The target is a MoaF-like domain-containing protein from Burkholderiales, and the sequence used here may be a single domain of it. The binding site spans several strands and their neighboring loops, mixing hydrophobic side chains with charged residues and exposed backbone.

Target sequence: MRADQSISNATQYPIGLAFDVTFKEFSVRLTVLASDRLRFDIAEGPFAKTEEVIVAVSLIRPGVFLVSWVEHSGATVVHVEDFSKGTLYSHATLPGGTFLRMEGAINLVN

Starting binder, a nanobody (VHH): DVQLQASGGGSVQAGGSLRLSCVASQNIFDNGFNGWYRQVPGSQRERVALIVGDYAEYAGSVEGRFTISRDNAKNSIYLQMNNLKPEDSAVYYCRASGNDDYWGQGTQVTVSS

Backbone model:
């Protein structure tokens, strides 16, 4: 099964998938650990860290997922992960109230 | 529409200090990636410092010597530069990056031996 074709039409958040997201200011690797668990890895920049989070996932349509979580810091994150377009929209509220709206490119990891 | 005005540059001897200011015409530093960049002629602009929320990051060459800060009430970000070295000589530009991308006009910093 080809990963790129499988994910573009997926109706379940694909356990075992890893993908990179390139935002203007930093990049992150996301790894789907379970239906409700995600690990993010940010190697450098102001948000550099690795953290596992419990996520809520909703299917918007095949290949497009609404994913949200709260980080240990208290930051809240909402993603629209559009694997059909290869675009991820990330809205994050930091603990001090700073609200970031970011758009990035999705690149699948082998 | 949004204008960034950088100031505070000048000439100083090595070991000295300068404080750069960047004032925005609107409140844009609250919710973006904001920072200071520098450029010497013939080179690419390099990021020197970044502030986003309460997080700050610095280029390794200035870590421990430079401090970025933000004052949202004054629509401003600042760069405190201590223990300046000749290699810090450059034009310094402020940037506000978010939905849109804005740059200040630059302010020259010259550090003599």
């Amino acid at each position: 099964m080809r990963a790129d074709q499988s994910i573009s039409n997926a109706t379940q958040y694909p356990i075992g998938l890893a993908f990179d997201v390139t935002f203007k200011e930093f990049s992150v690797r996301l790894t789907v650990l379970a239906s409700d668990r995600l690990r993010f890895d940010i190697a450098e920049g102001p948000f550099a860290k690795t953290e596992e989070v419990i996520v809520a996932v909703s299917l918007i349509r095949p290949g497009v997922f609404l994913v949200s979580w709260v980080e240990h810091s208290g930051a809240t994150v909402v993603h629209v992960e559009d694997f059909s377009k290869g675009t991820l929209y990330s809205h994050a509220t930091l603990p001090g109230g700073t609200f970031l709206r970011m758009e990035g490119a999705i690149n699948l990891v082998n | 529409d949004v204008q960034l005005q950088a100031s505070g540059g000048g000439s100083v001897q090595a070991g000295g200090s300068l404080r750069l200011s960047c004032v925005a015409s609107q409140n844009i530093f609250d919710n973006g990636f904001n920072g200071w960049y520098r450029q010497v002629p013939g080179s690419q602009r390099e990021r020197v410092a970044l502030i986003v929320g309460d997080y700050a990051e610095y280029a390794g060459s200035v870590e421990g010597r430079f401090t970025i800060s933000r004052d949202n009430a004054k629509n401003s970000i600042y760069l405190q530069m201590n223990n300046l070295k000749p290699e810090d000589s450059a034009v310094y530009y402020c940037r506000a990056s978010g939905n849109d991308d804005y740059w200040g006009q630059g302010t020259q910093v010259t550090v003599s031996s």

Residues are numbered sequentially along each chain, not by an antibody scheme. All structures and binding outcomes here are predictions drawn from modeled interfaces, not measurements. Each variant is built on the reference, the best design so far, and compared with it. Mutations always refer to the binder.

Phe33→Leu + Tyr55→Trp is predicted to weaken binding sharply. In the reference, Phe33 of CDR1 nestles among target Glu25, Phe26, Phe47, Leu100 and Met102, while Tyr55 of CDR2 rests on target Phe47 and Leu94. The variant cannot be placed reliably. Leucine may underfill its site or tryptophan may crowd its own, but the effects cannot be separated.

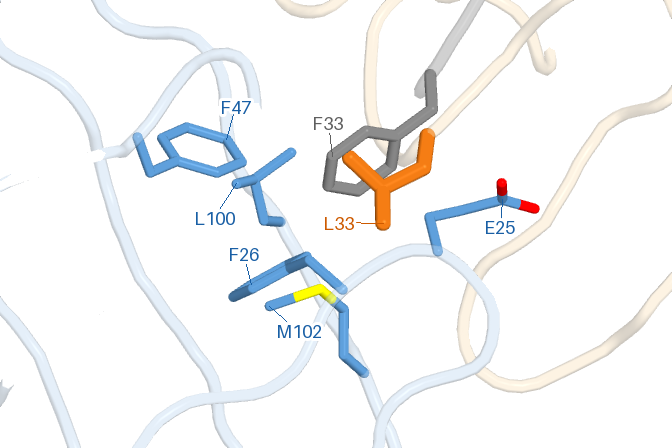
Phe33→Leu beside target Glu25, Phe26, Phe47, Leu100 and Met102, with the old side chain gray, the new one orange and target residues blue. Only one of the repeated predictions is pictured each time, with dashes for its possible hydrogen bonds; the text follows the consensus of the predictions, so the two can differ.

Gly32→Met, in CDR1, is computed to be favorable and becomes the reference. Both residues only graze target Leu100, so direct contact does not explain the gain. Elsewhere, binder Asn99 gains packing and a backbone hydrogen bond with target Arg101, and binder Asp101 meets target Lys24, although Tyr55 leaves target Leu94. Methionine may act indirectly, by altering how the loops sit.

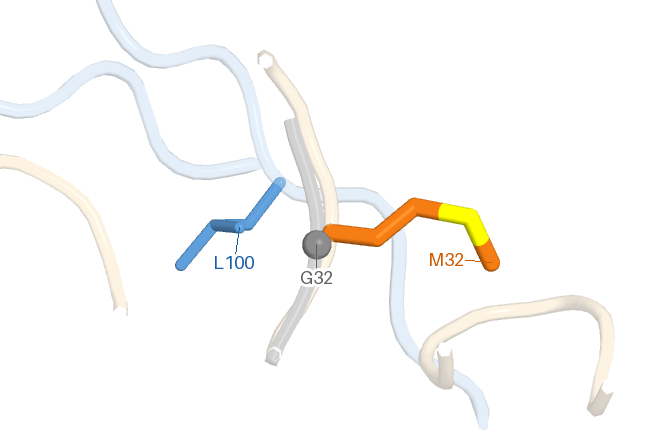
Gly32→Met near target Leu100.

With Gly53→Tyr in CDR2, binding is predicted to weaken greatly. The glycine scarcely reaches target Leu94 and Thr98, whereas tyrosine presses against target Phe47 and Leu94. Added contact is not necessarily useful: the ring may be too bulky here, or the loop may need glycine's flexibility.

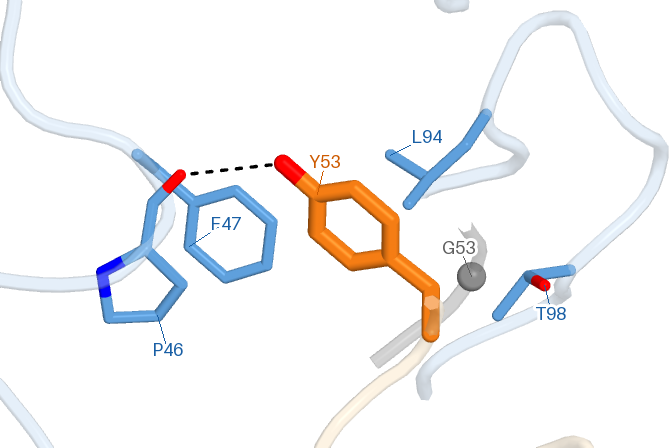
Gly53→Tyr with target Pro46, Phe47, Leu94 and Thr98.

Gly98→Ile + Asn99→Ile, both in CDR3, is predicted to strengthen binding, and the pair is carried forward. Ile98 lies across target Leu100, Arg101 and Met102. The backbone hydrogen bond to target Lys24 passes from binder position 98 to Ile99, which rests on target Glu103 and gives up the Arg101 contacts. Binder Asp101 loses its packing on Lys24. Covering hydrophobic strand residues plausibly helps, though neither mutation is tested alone.

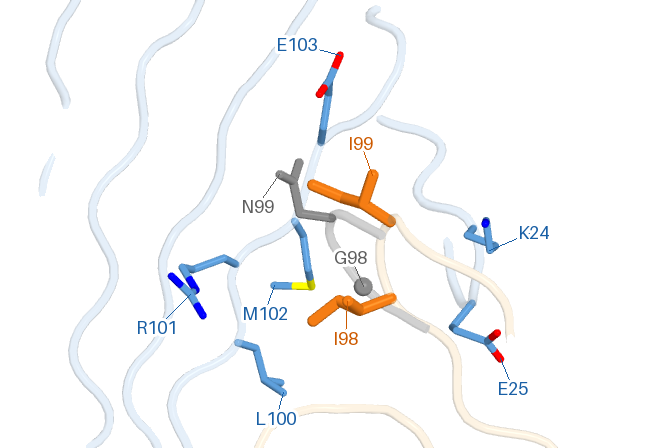
Gly98→Ile + Asn99→Ile with target Lys24, Glu25 and Leu100 through Glu103.

Asp30→Arg + Ile99→Asn is computed to be favorable, making it the new reference. CDR1 position 30 keeps its backbone hydrogen bond to target Thr98 despite the charge reversal. The restored Asn99 trades the Lys24 bond for hydrogen bonds to the backbone of target Arg101 and Glu103, and packs against Met102 and Glu103. Binder Glu57 slips off target Gly45. An amide suits exposed strand backbone, but Arg30 may also contribute.

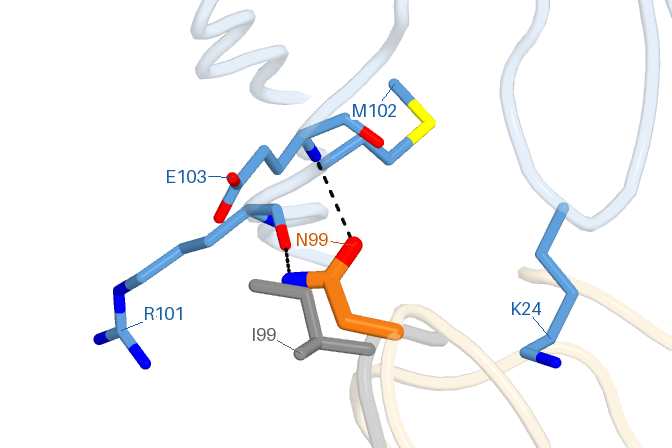
Ile99→Asn with target Lys24, Arg101, Met102 and Glu103.

Gly53→Ala + Asp101→Ala leaves predicted binding essentially unchanged and is not kept. Ala53 settles against target Thr98, while CDR3 position 101 only brushes target Lys24 either way. Arg30 gains a hydrogen bond to the backbone of target Gly96, but Val52 loses target Leu100 and Ile98 loses target Arg101. These small shifts may cancel.

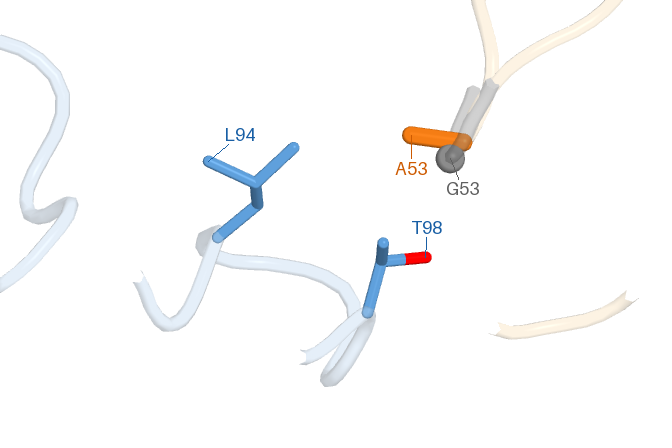
Gly53→Ala near target Leu94 and Thr98.

For Val52→Asn + Glu57→Met, both in CDR2, the computed effect is strongly unfavorable. Val52 sits against target Pro46, Phe47 and Leu100, while Glu57 hardly reaches target Gly45 and Pro46. No dependable binding arrangement emerges. A polar amide on that hydrophobic patch is the likelier cause, though Met57 cannot be excluded.

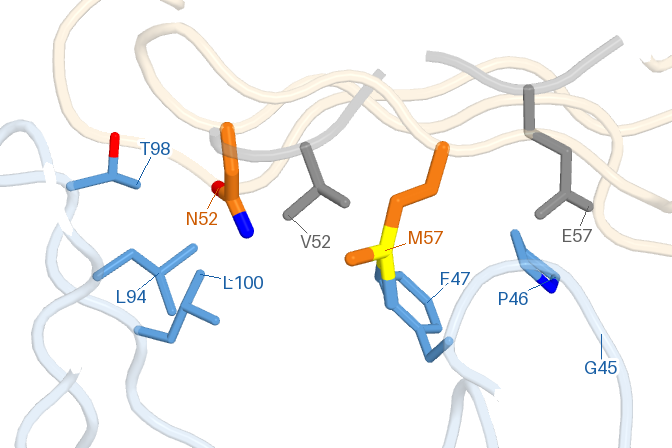
Val52→Asn + Glu57→Met with target Gly45, Pro46, Phe47, Leu94, Thr98 and Leu100.

Gly53→Tyr + Asp100→Trp is predicted to weaken binding. Tyr53 now contacts target Phe47, Leu94, Pro95 and Thr98 and hydrogen-bonds to the Pro95 backbone. Trp100 in CDR3, like the aspartate, only skims target Lys24. Meanwhile Phe33 and Val52 lose target Leu100, and Leu50 loses target Pro46, suggesting that tyrosine makes its contacts at its neighbors' expense.

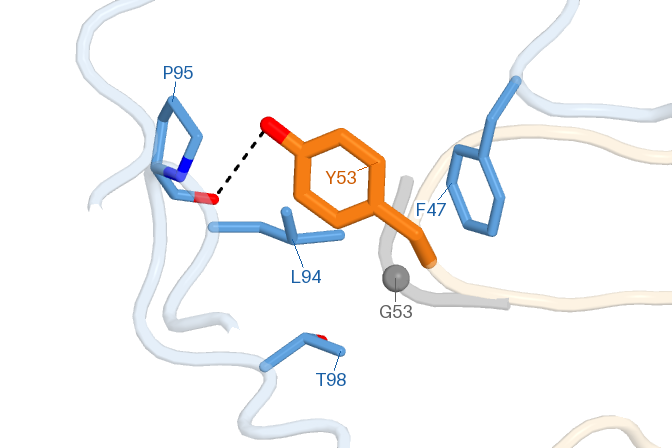
Gly53→Tyr with target Phe47, Leu94, Pro95 and Thr98.

Asn99→Trp is computed to be highly unfavorable. Tryptophan packs against target Arg101 and Glu103 and bonds through its backbone to Lys24, and binder Glu57 returns to target Gly45. However, the hydrogen bonds to the target strand and the Met102 contact disappear. A compact amide seems to fit this strand better than a large ring does.

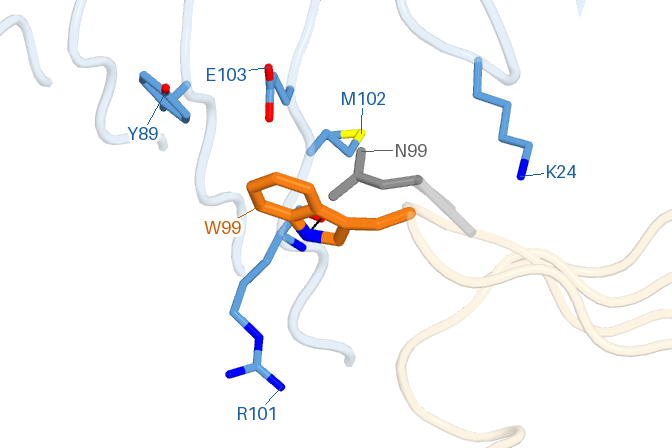
Asn99→Trp with target Lys24, Tyr89, Arg101, Met102 and Glu103.

Phe33→His is predicted to weaken binding severely, and the model finds no trustworthy placement. Histidine keeps a flat ring but is smaller and more polar, probably a poor match for target Phe26, Phe47, Leu100 and Met102. This single mutation shows how much the modeled interface depends on Phe33.

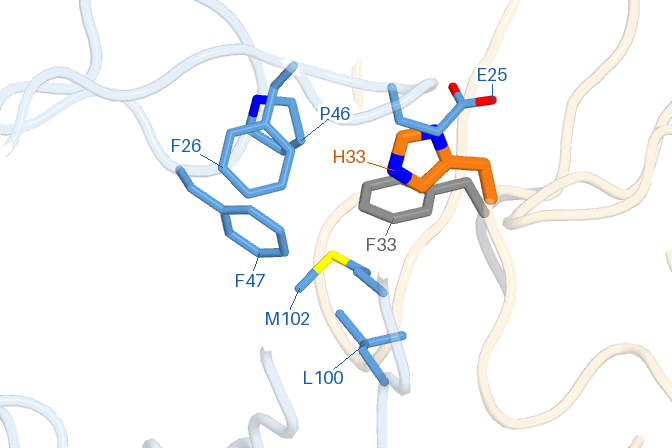
Phe33→His, laid onto the reference pose, with target Glu25, Phe26, Pro46, Phe47, Leu100 and Met102.

Arg95→Lys, in CDR3, makes no appreciable difference to predicted binding, so arginine stays. Lysine preserves the salt bridge to target Glu25 and avoids arginine's close approach to the like-charged target Lys24. Either positive side chain appears to serve.

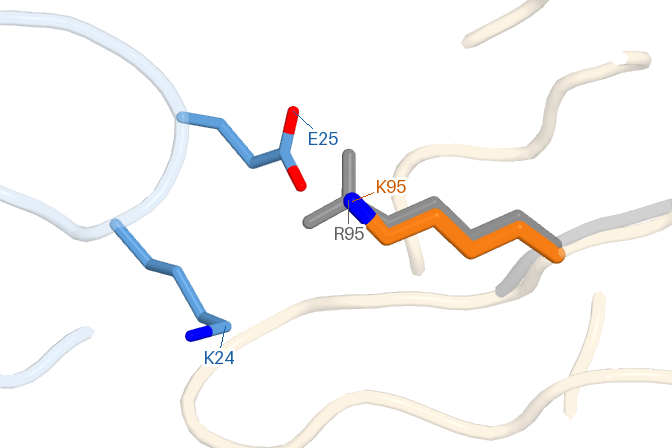
Arg95→Lys with target Lys24 and Glu25.

Val52→Leu + Asp54→Glu, in CDR2, is computed to be unfavorable. Leucine keeps target Phe47 and Leu100 but exchanges Pro46 for Leu94, and Glu54 loses the aspartate's faint contact with target Pro95. Phe33 also loses target Leu100, and Ile98 loses target Arg101. The longer leucine may disturb the surrounding fit, although its effect is not isolated.

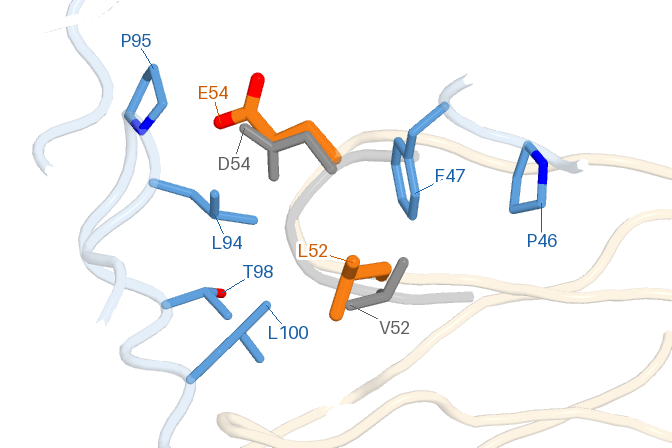
Val52→Leu + Asp54→Glu with target Pro46, Phe47, Leu94, Pro95, Thr98 and Leu100.

Ile98→Asn + Asp100→Trp is predicted to weaken binding considerably. Asn98 keeps target Arg101 and makes a backbone hydrogen bond to Lys24, but abandons Leu100 and Met102. Trp100 reaches target Arg101, while binder Asn99 loses its bond to that residue and its packing on Glu103. Framework Arg47 pairs with target Glu25, and Tyr55 and Glu57 meet target Gly45, yet these gains apparently cannot replace the lost strand contacts.

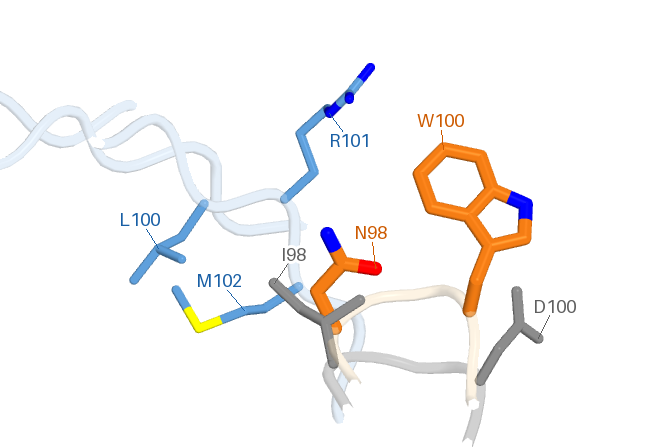
Ile98→Asn + Asp100→Trp with target Leu100, Arg101 and Met102.

Asn31→Leu + Phe33→Lys, in CDR1, is computed to be very unfavorable, leaving the complex without a reliable model. Asn31 packs on target Phe99 and hydrogen-bonds to its backbone, a bond that leucine's side chain cannot make. Lysine brings a charge to the largely hydrophobic surroundings of Phe33. Either change could be responsible.

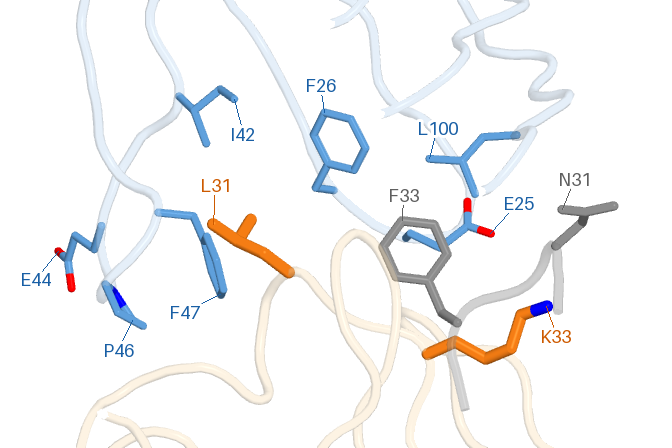
Asn31→Leu + Phe33→Lys with target Glu25, Phe26, Ile42, Glu44, Pro46, Phe47 and Leu100.

Leu50→Pro, in CDR2, is predicted to weaken binding. Leucine leans on target Pro46, whereas the new proline makes no lasting contact, and binder Asn99 also loses its packing on target Glu103. Proline's shorter reach and constrained backbone may both matter.

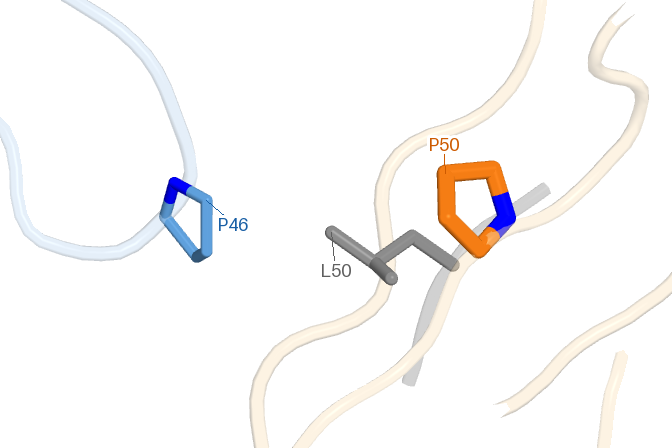
Leu50→Pro beside target Pro46.

For Arg95→Phe + Ile98→Leu, the computed change is unfavorable. Leu98 covers the same target residues as isoleucine, but Phe95 forfeits the salt bridge to target Glu25 and finds no stable partner. Binder Arg47 and Ser97 gain contacts with Glu25, while Asn99 loses its packing on target Glu103. Since lysine is tolerated at position 95, the missing charge is the likelier explanation.

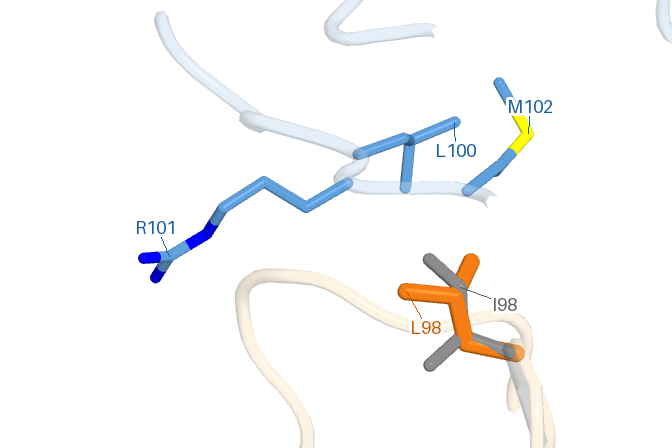
Ile98→Leu with target Leu100, Arg101 and Met102.

Asn31→Tyr + Asn99→Gly is predicted to weaken binding markedly, with no convincing docked structure. Both asparagines hydrogen-bond to target backbone, Asn31 at Phe99 and Asn99 at Arg101 and Glu103. Removing both amides may release that strand, though their separate contributions are unresolved.

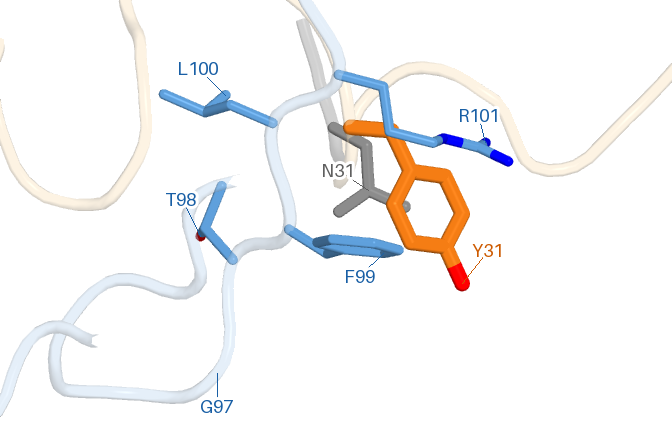
Asn31→Tyr with target Gly97 through Arg101.

Leu50→Gly + Gly53→Ile is computed to be strongly unfavorable, and the binder's position becomes uncertain. Glycine removes the side chain that meets target Pro46, while isoleucine adds branched bulk near target Leu94 and Thr98. Earlier variants suggest that both changes could hurt.

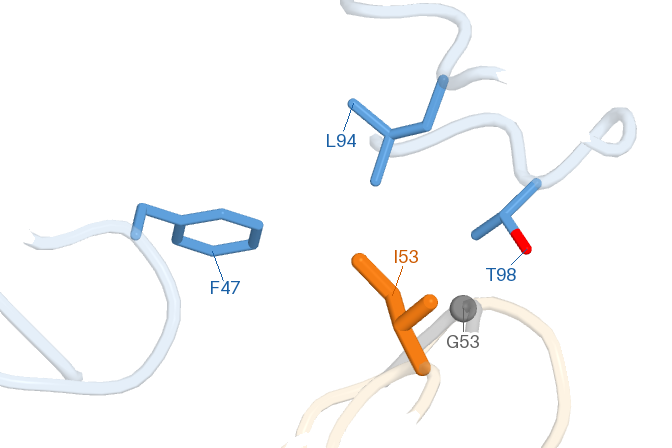
Gly53→Ile with target Phe47, Leu94 and Thr98.

The best design overall is the reference established by Asp30→Arg + Ile99→Asn. It differs from the start by Asp30→Arg + Gly32→Met + Gly98→Ile, with position 99 back at its original asparagine. Its interface is modeled with confidence, and it is predicted to bind much more strongly than the starting nanobody.

Final sequence: DVQLQASGGGSVQAGGSLRLSCVASQNIFRNMFNGWYRQVPGSQRERVALIVGDYAEYAGSVEGRFTISRDNAKNSIYLQMNNLKPEDSAVYYCRASINDDYWGQGTQVTVSS

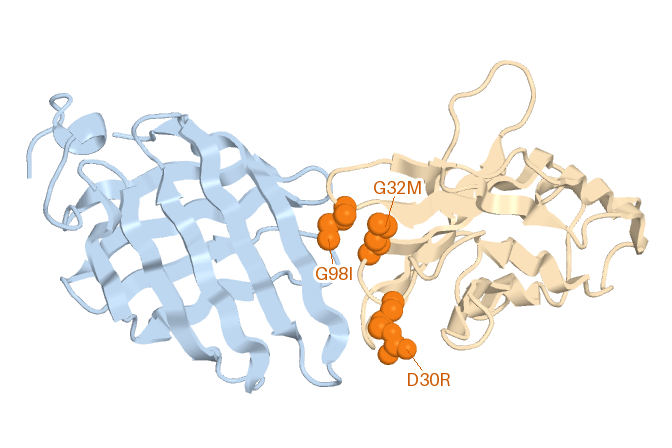
The final complex, with the target pale blue, the binder pale orange and side chains that differ from the start shown as orange spheres.

Against this target, the predictions favor a hydrophobic center bordered by well-placed polar groups. Binder Phe33 fits among target Phe26, Phe47, Leu100 and Met102, while Leu50, Val52 and Tyr55 together cover target Pro46 and Phe47. An aliphatic side chain at binder position 98 extends that coverage along target Leu100 to Met102. Asparagines at binder positions 31 and 99 hydrogen-bond to the strand's backbone, and arginine or lysine at 95 pairs with target Glu25, supported by Ser97. Methionine is favored over glycine at 32, apparently indirectly, whereas the benefit of Arg30 remains unresolved.

The predictions argue against replacing Phe33, placing large side chains at 53, putting tryptophan at 99 or shortening Leu50. Less directly, from paired mutations, they disfavor polar residues at 52 or 98 and loss of the positive charge at 95. Above all, they favor new contacts that leave the existing hydrophobic packing and strand hydrogen bonds intact.